A minibinder for an Arm DNA-binding domain-containing protein

The target was an Arm DNA-binding domain-containing protein from Bacteroidaceae, possibly a single domain of it. Its site combined strands and loops with helices bearing both hydrophobic and charged side chains. All structures and binding effects described here were computed, and none was measured at the bench.

Target sequence: MKATIKIELRKDYATKEGKQMVCLRYTAYRRSTLISMNIAVYPKHWNKVSNTVRGSEPRCYYYNKAISEVYQKADTIVMENFFTPLPIPQFLERLKDKHHGNTDFYIFIENEIERLSLKTWGN

Starting binder, 66 residues: DQREEENAAFERGFRELDRALDQAESPEEGARASIELIFEFFDVQLEFLRRREERERRERERSGGQ

This is the structural model for those sequences.
Amino acid sequence: MKATIKIELRKDYATKEGKQMVCLRYTAYRRSTLISMNIAVYPKHWNKVSNTVRGSEPRCYYYNKAISEVYQKADTIVMENFFTPLPIPQFLERLKDKHHGNTDFYIFIENEIERLSLKTWGN
Amino acid sequence: DQREEENAAFERGFRELDRALDQAESPEEGARASIELIFEFFDVQLEFLRRREERERRERERSGGQ
């Protein structure tokens, strides 16, 4: 049985303002968990078809970039363990490790940010 | 109990991310801060997960062993 991942809003909690948390759902061995991110958005700013934050949210650029990076790392971990999916605790351990499972992508992002800064602000 | 602790931790993390984005001086700084805080929050969630698993294990032992 394959593991699955999905980005979704958590339905059973909302802030006082009515914002809902953006979560990564990981399902393996008929068990499922929602892994919360530090991101909360109004449901009207959530695109349920693409599972992204709409441009009507002022921070959509930052939120979607973070969501994409978490999803890509999660997908890499699932593919690395395609035949024997990780149990939930081990999946979260792999996900939290900055250098594991998605090391080349993180290094690329860090280098790209640094390179842009040097190009723009360098002496 | 633990769910309330988890929700409180999320609220603190959300406010910290919100403040960091408000204070970011460039798009690059904002993106970096967001990624770092989100991955730091995974550590917090792993700790909550481990506590829940230990509690569930002890409850099974208590129920099964008397």
């Amino acid at each position: 049985m394959k593991a699955t991942i999905k980005i979704e809003l958590r339905k059973d909690y909302a802030t006082k303002e009515g914002k809902q948390m953006v979560c990564l759902r990981y399902t393996a061995y008929r068990r499922s968990t929602l892994i919360s991110m530090n991101i909360a958005v109004y449901p009207k700013h959530w695109n349920k078809v693409s599972n992204t934050v709409r441009g009507s949210e002022p921070r959509c650029y930052y939120y979607n970039k973070a969501i994409s990076e978490v999803y890509q790392k999660a997908d890499t971990i699932v593919m690395e363990n395609f035949f024997t999916p990780l149990p939930i605790p081990q999946f979260l351990e792999r996900l939290k490790d900055k250098h594991h499972g998605n090391t080349d992508f993180y290094i690329f992002i860090e280098n790209e940010i640094e390179r842009l800064s040097l190009k723009t602000w360098g002496n | 109990d633990q769910r309330e602790e988890e929700n409180a931790a999320f609220e603190r993390g959300f406010r910290e991310l919100d403040r960091a984005l408000d204070q970011a001086e460039s798009p690059e700084e904002g993106a970096r801060a967001s990624i770092e805080l989100i991955f730091e929050f995974f550590d917090v969630q792993l700790e909550f997960l481990r506590r829940r698993e230990e509690r569930e294990r002890r409850e099974r032992e208590r129920s099964g062993g008397q």

The binder's first helix lay along target Y13, N38 and R59. Its second crossed target I35 and S36 and reached L92, L95 and K96. Each design was made from the parent sequence, meaning the best one so far, and compared with it. Edited positions below are the binder's, and the residues they contact are the target's.

Design 1. R3K/N7R/D22A/G30Q altered the salt bridges from binder R3 to target D12 and from D22 to R59, along with N7 against Y13 and G30 near Y62. Predicted binding was weaker, and the parent sequence stayed. No reliable pose emerged, leaving the cause open.

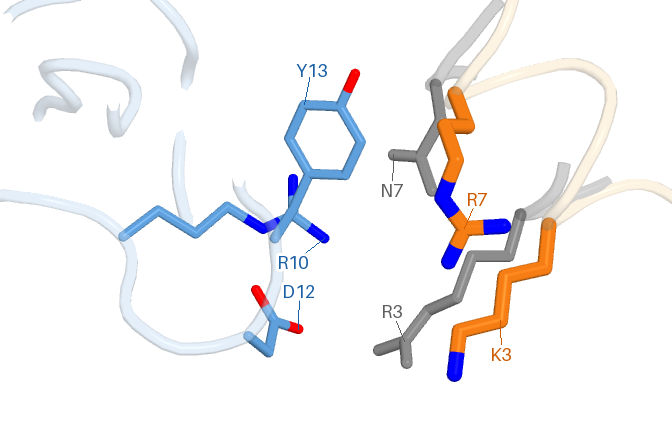
N7R and R3K near target R10, D12 and Y13, with old side chains gray, new ones orange and target residues blue. The close-ups each come from a single predicted structure, whose polar contacts are dashed; the text follows the consensus of the predictions, so the two can differ.

Design 2. D43E lengthened an acid that formed a salt bridge with target K96. Predicted affinity rose, and the edit was carried forward. Glutamate kept the bridge, while binder I35 gained contact with target A66. The extra methylene may have let the helix settle more comfortably.

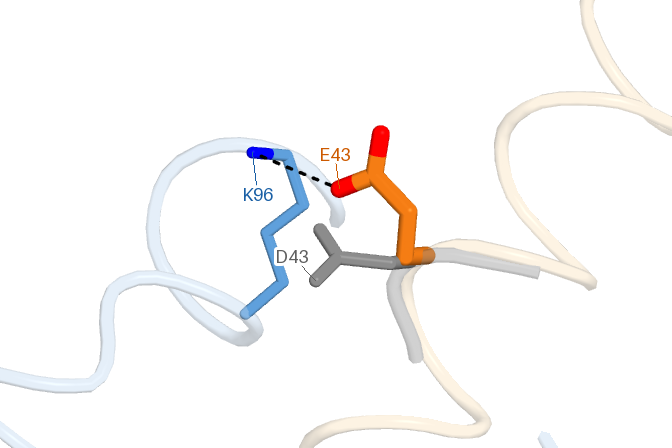
D43E beside target K96.

Design 3. A31W/F39L/E53V changed A31 against target K65, F39 among V70, K73, L95 and K96, and E53 at the fringe of R31 and P89. Computed binding went down sharply, and the edits were dropped. The binder could not be placed with confidence. Crowding by tryptophan and loss of the phenyl ring were both plausible causes.

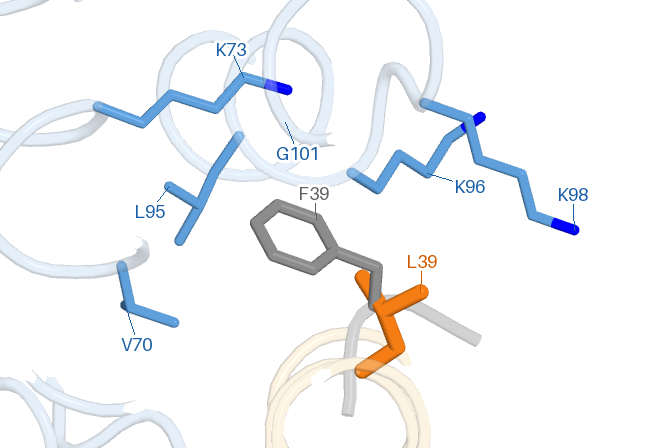
F39L laid onto the parent's pose, near target V70, K73, L95 and K96.

Design 4. In R3L/N7Y/G13A/L21F, the old R3 had no steady partner, N7 met target R10 and Y13, G13 grazed N38, and L21 lay against R59, Y62 and Y63. Predicted binding was stronger, and this became the parent sequence. Y7 rested on Y13 and hydrogen-bonded to D12, A13 made a backbone hydrogen bond to N38, and F21 kept leucine's partners. Aromatic rings probably suited these tyrosine-bearing patches, though no edit was isolated.

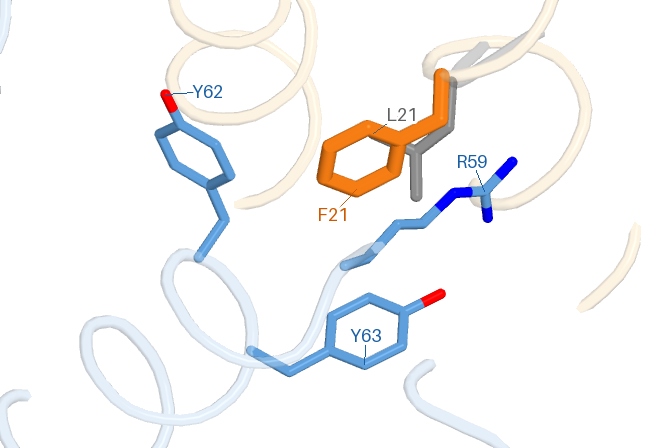
L21F among target R59, Y62 and Y63.

Design 5. Q2L/E4R/L17T/F41Y changed two residues without steady contacts, plus L17 on target N38 and F41 across S36, M37 and N38. Predicted affinity fell, so the parent sequence stood. T17 still touched N38, but Y41 lost M37 and binder A13 lost its hydrogen bond. Added polarity may have made a poorer cover for this stretch.

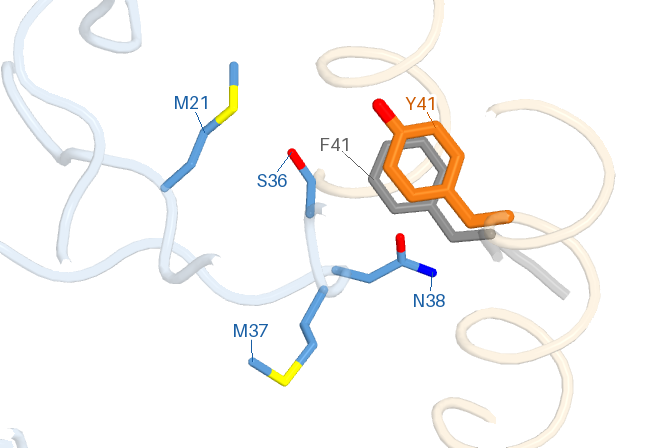
F41Y near target M21, S36, M37 and N38.

Design 6. L17P/D18G/Q45M replaced L17 on target N38, D18 paired with R59, and Q45, which touched I35 and hydrogen-bonded to the S36 backbone. Predicted binding was far weaker, and the design was discarded without a dependable pose. Proline and glycine likely destabilized the first helix, and methionine could not reproduce glutamine's hydrogen bond.

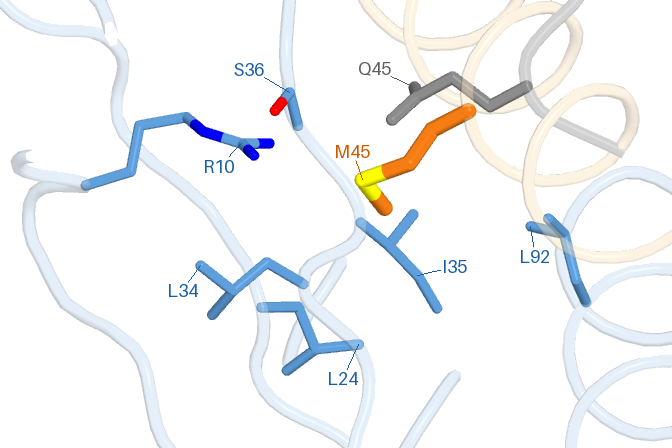
Q45M laid onto the parent's pose, near target L34, I35 and S36.

Design 7. S34Q enlarged a serine that had no steady target contact. Computed binding went down steeply, and serine was retained. Q34 reached target Y62 and Y63, but binder Y7 lost its bond to the D12 backbone and binder F10 left target R10. Among these neighbours, the longer side chain may have nudged the first helix out of place.

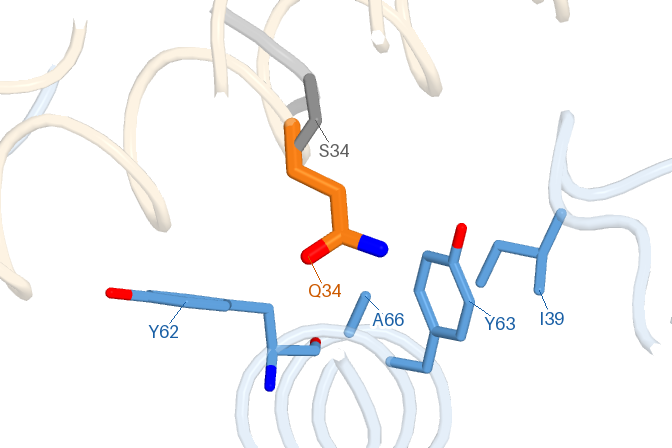
S34Q near target I39, Y62, Y63 and A66.

Design 8. Y7D/F21L/F41Y altered three rings: Y7 at target D12 and Y13, F21 at R59, Y62 and Y63, and F41 over S36 to N38. Predicted affinity fell, and none was kept. D7 only brushed Y13, whereas L21 and Y41 held the same partners. The lost hydrogen bonds and an acid placed near target D12 may have contributed.

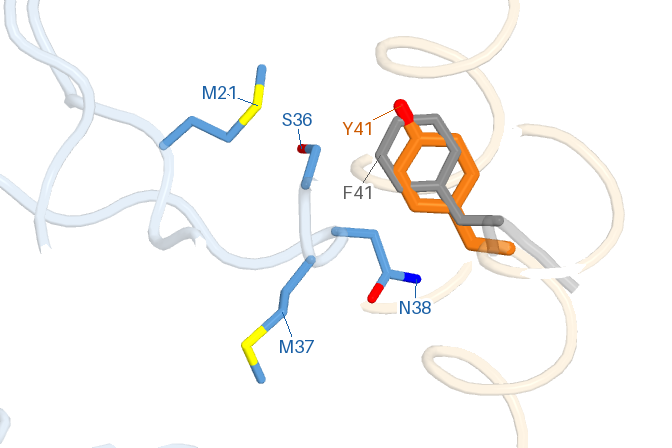
F41Y beside target M21, S36, M37 and N38.

Design 9. F14Q/S34Q/I38T replaced F14 against target T15, K19 and A40, the unengaged S34, and I38 against I39. Computed binding went up, giving a new parent sequence. Q14 hydrogen-bonded to the side chain and backbone of N38. Q34 also bonded to that backbone while touching I39, Y62 and Y63, and T38 bonded to the M37 backbone, although binder Y7 lost its bonds to D12. Since S34Q alone had been harmful, context mattered: perhaps the smaller residue at 38, one helical turn away, made room for glutamine.

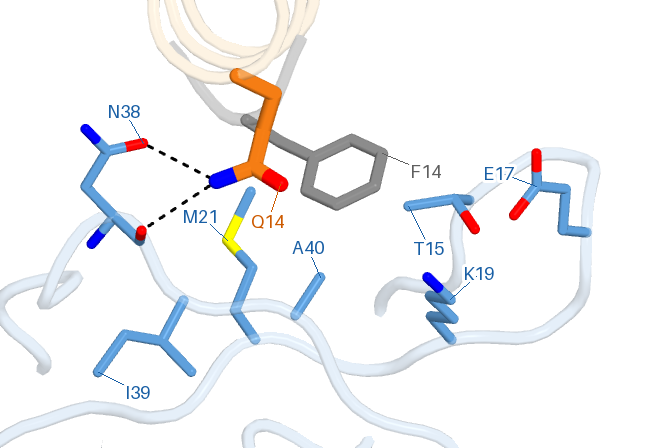
F14Q near target T15, K19, N38 and A40.

Design 10. A13Q/F21A/F41T/E56R changed A13 near target N38, F21 on R59, Y62 and Y63, F41 on S36 and N38, and the free E56. Predicted binding was much weaker, and the parent sequence remained. The pose shifted. A21 and T41 hydrogen-bonded to R59 and N38 respectively, which apparently could not repay the loss of two aromatic surfaces.

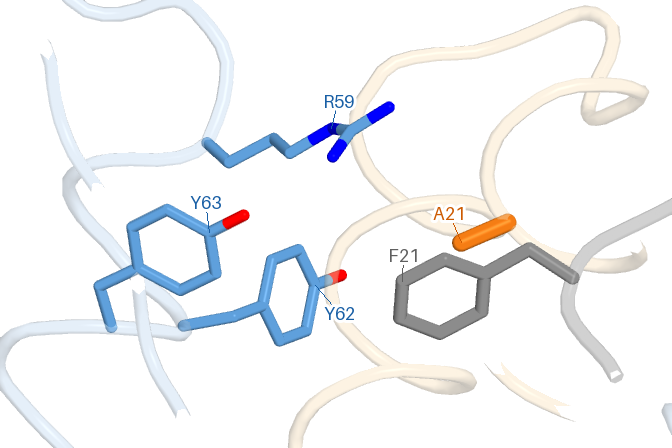
F21A beside target R59, Y62 and Y63.

Design 11. Q34V replaced the glutamine that bonded to the target's N38 backbone and touched I39, Y62 and Y63. Predicted affinity fell, and glutamine stayed. Valine contacted I39, Y63 and A66, but its side chain could not hydrogen-bond, and binder L37 also lost its backbone bond to N38. Hydrophobic contact seemed an inadequate substitute.

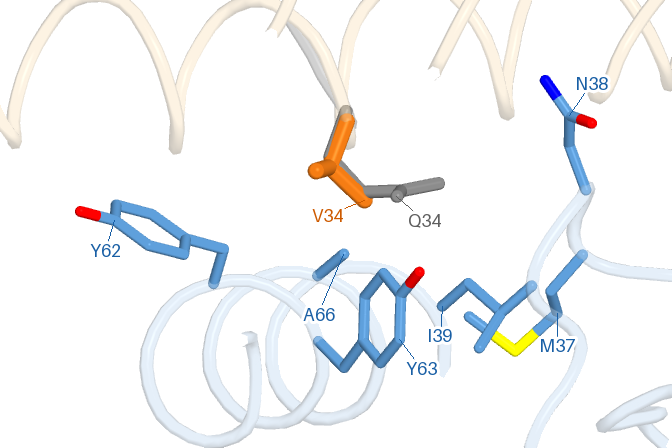
Q34V near target N38, I39, Y62, Y63 and A66.

Design 12. T38Y put a ring where threonine had hydrogen-bonded to the target's M37 backbone. Computed binding went down markedly, and the edit was rejected. Y38 touched M37 and V70 without that bond, and binder Q34 lost its hold on N38 and I39. Tyrosine was probably too bulky here.

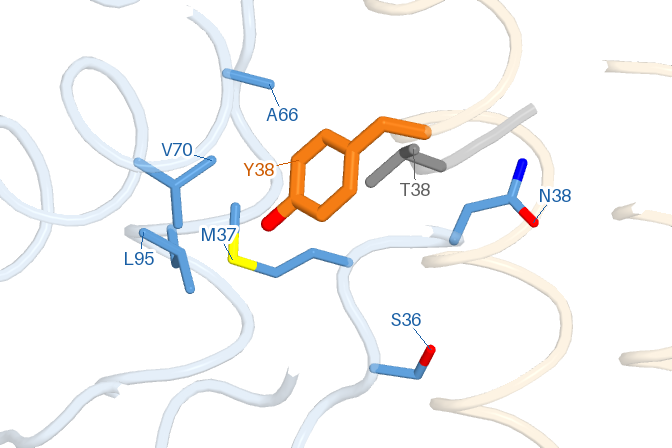
T38Y near target M37, N38 and V70.

Design 13. A13P/I35V/E53F changed A13 near target N38, binder I35 against K65, A66 and E69, and E53 near R31 and P89. A large fall in predicted affinity left the parent sequence unchanged. V35 kept its partners and F53 settled against R31 and P89, but binder L37 lost its bond to N38. Proline may have distorted the first helix.

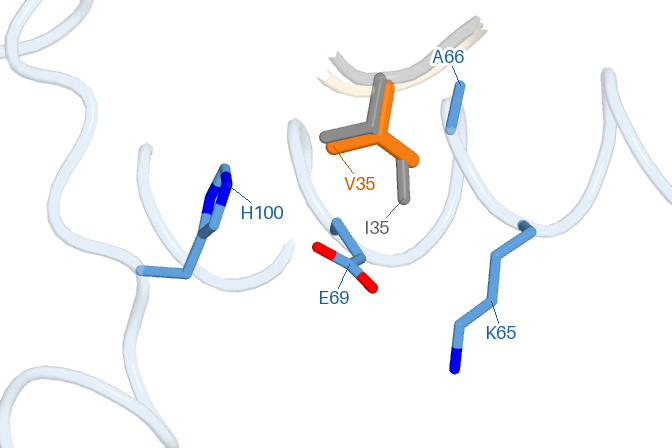
I35V beside target K65, A66 and E69.

Design 14. Y7F/I35M/F41D/E43V replaced Y7 on target Y13 and M21, binder I35 on K65, A66 and E69, F41 on S36 and N38, and E43 on K96. Predicted binding was far weaker, and the set was dropped. F7 added R10, V43 still touched K96, and D41 hydrogen-bonded to S36 and N38, while M35 disengaged. Lost hydrophobic contact at 35 and 41 was a plausible cause.

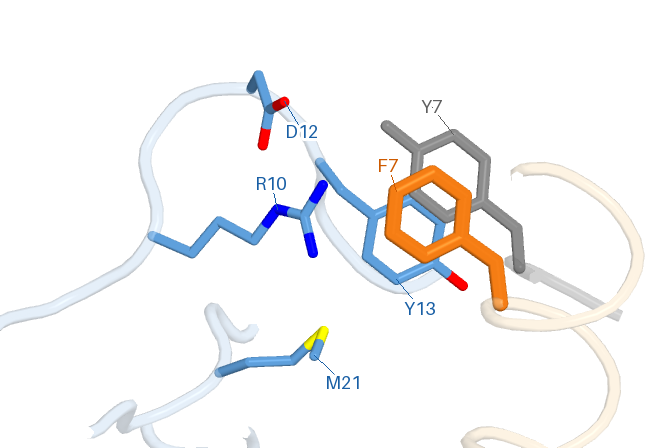
Y7F near target R10, D12, Y13 and M21.

Design 15. L17Q/D18E/F21Y/F42M changed L17 near target N38, D18 paired with R59, F21 on R59, Y62 and Y63, and F42 among I35, V70, L92, L95 and K96. Computed binding went down heavily, and nothing was kept. Q17 gained hydrogen bonds and E18 preserved the salt bridge, but Y21 lost Y63 and M42 lost L92 and K96. Methionine may have underfilled the hydrophobic pocket.

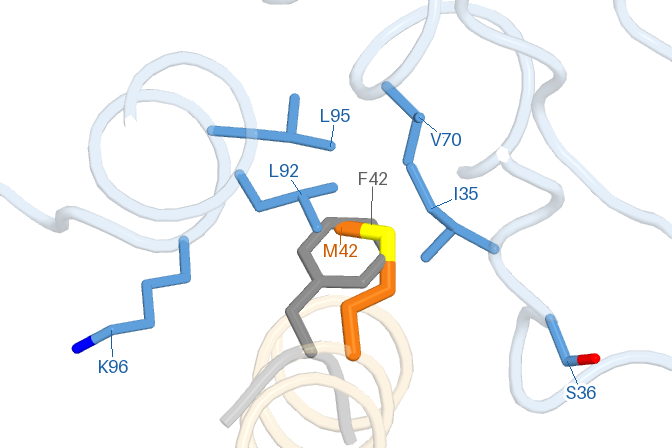
F42M among target I35, V70, L92, L95 and K96.

Design 16. Y7R/E43D/E56Q altered Y7 on target Y13 and M21, E43 on K96, and the free E56. Predicted affinity was essentially unchanged, and the parent sequence was retained. R7 kept Y13, and D43 formed a salt bridge with K96. These positions were either tolerant or their effects cancelled.

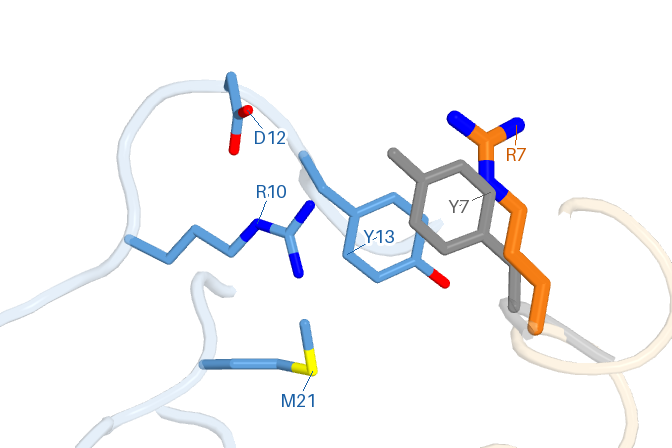
Y7R near target R10, D12, Y13 and M21.

Design 17. F39I/F41M/F42D/R52K replaced F39 on target E69, V70 and K73, F41 on S36 and N38, F42 in its pocket, and the unengaged R52. Predicted affinity fell sharply, and the edits were discarded. No trustworthy pose was found. Removing three rings and directing a charge toward hydrophobic residues probably undermined the interface.

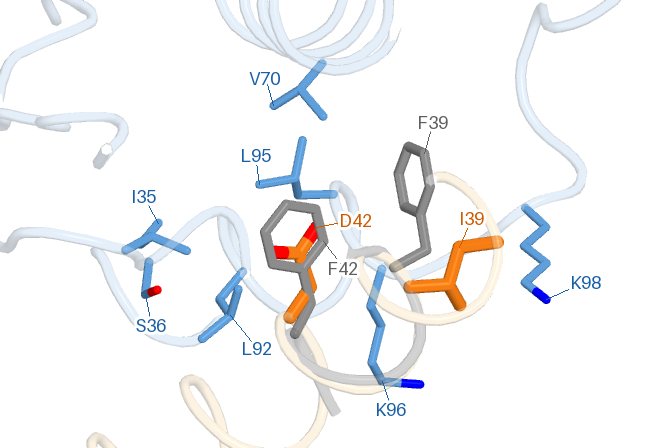
F42D and F39I laid onto the parent's pose, near target I35, V70, L92 and L95.

Design 18. A31R/Q34H/F42M/L46E changed A31 against target Y61, Y62 and K65, Q34 bonded to N38, F42 in its pocket, and L46 on L92, E93 and K96. Much weaker predicted binding left the parent sequence in place. The pose was uncertain, but crowding at 31 or an acid beside target E93 could have contributed.

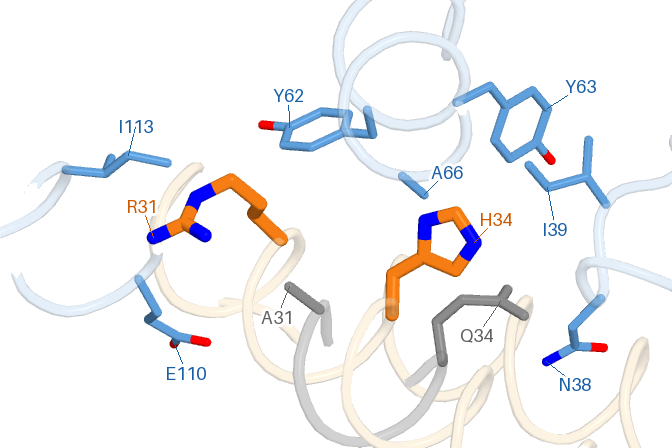
Q34H and A31R near target N38, I39, Y62 and Y63.

Design 19. L17Y/I35V/E56A altered L17 near target N38, binder I35 against K65, A66 and E69, and the free E56. Computed binding went down greatly, and the design was set aside. Y17 reached R59 and V35 kept its partners, while binder P27 left Y61 and binder L37 lost its bond to N38. These modest changes did not readily explain so large a fall.

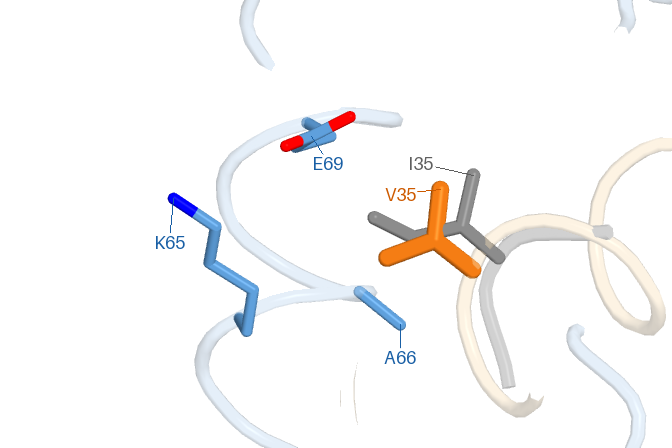
I35V near target K65, A66 and E69, with the old binder laid onto the new pose.

Design 9 was the best overall, with far stronger predicted binding than the start and a confidently modelled interface. It carried R3L/N7Y/G13A/F14Q/L21F/S34Q/I38T/D43E.

Final sequence: DQLEEEYAAFERAQRELDRAFDQAESPEEGARAQIELTFEFFEVQLEFLRRREERERRERERSGGQ

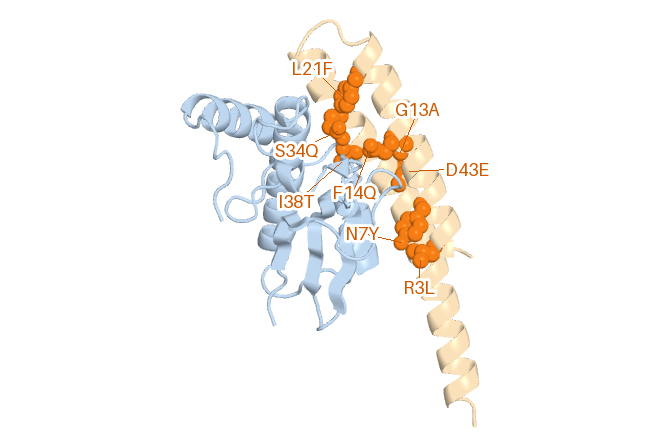
The final complex, with the target pale blue, the binder pale orange and side chains that differ from the start as orange spheres.

The predictions favored a polar centre flanked by hydrophobic contacts. Binder Q14, Q34 and a small T38, introduced together, hydrogen-bonded to the target's M37 and N38 loop. Around them, binder F21 covered target Y62 and Y63, F41 covered S36 and N38, and F42 filled the pocket by V70, L92 and L95. Binder A31, I35, F39 and L46 supplied further nonpolar contact, Q45 bonded to the target's strand, and D18 and R50 paired with target R59 and E93. Most of this evidence came from combined edits.

The predictions disfavored bulk at 38, valine at 34, and glutamine at 34 without its accompanying edits. They also went against designs that put proline in the first helix or traded the rings at 21, 39, 41 and 42 for smaller or charged side chains, even where new hydrogen bonds appeared.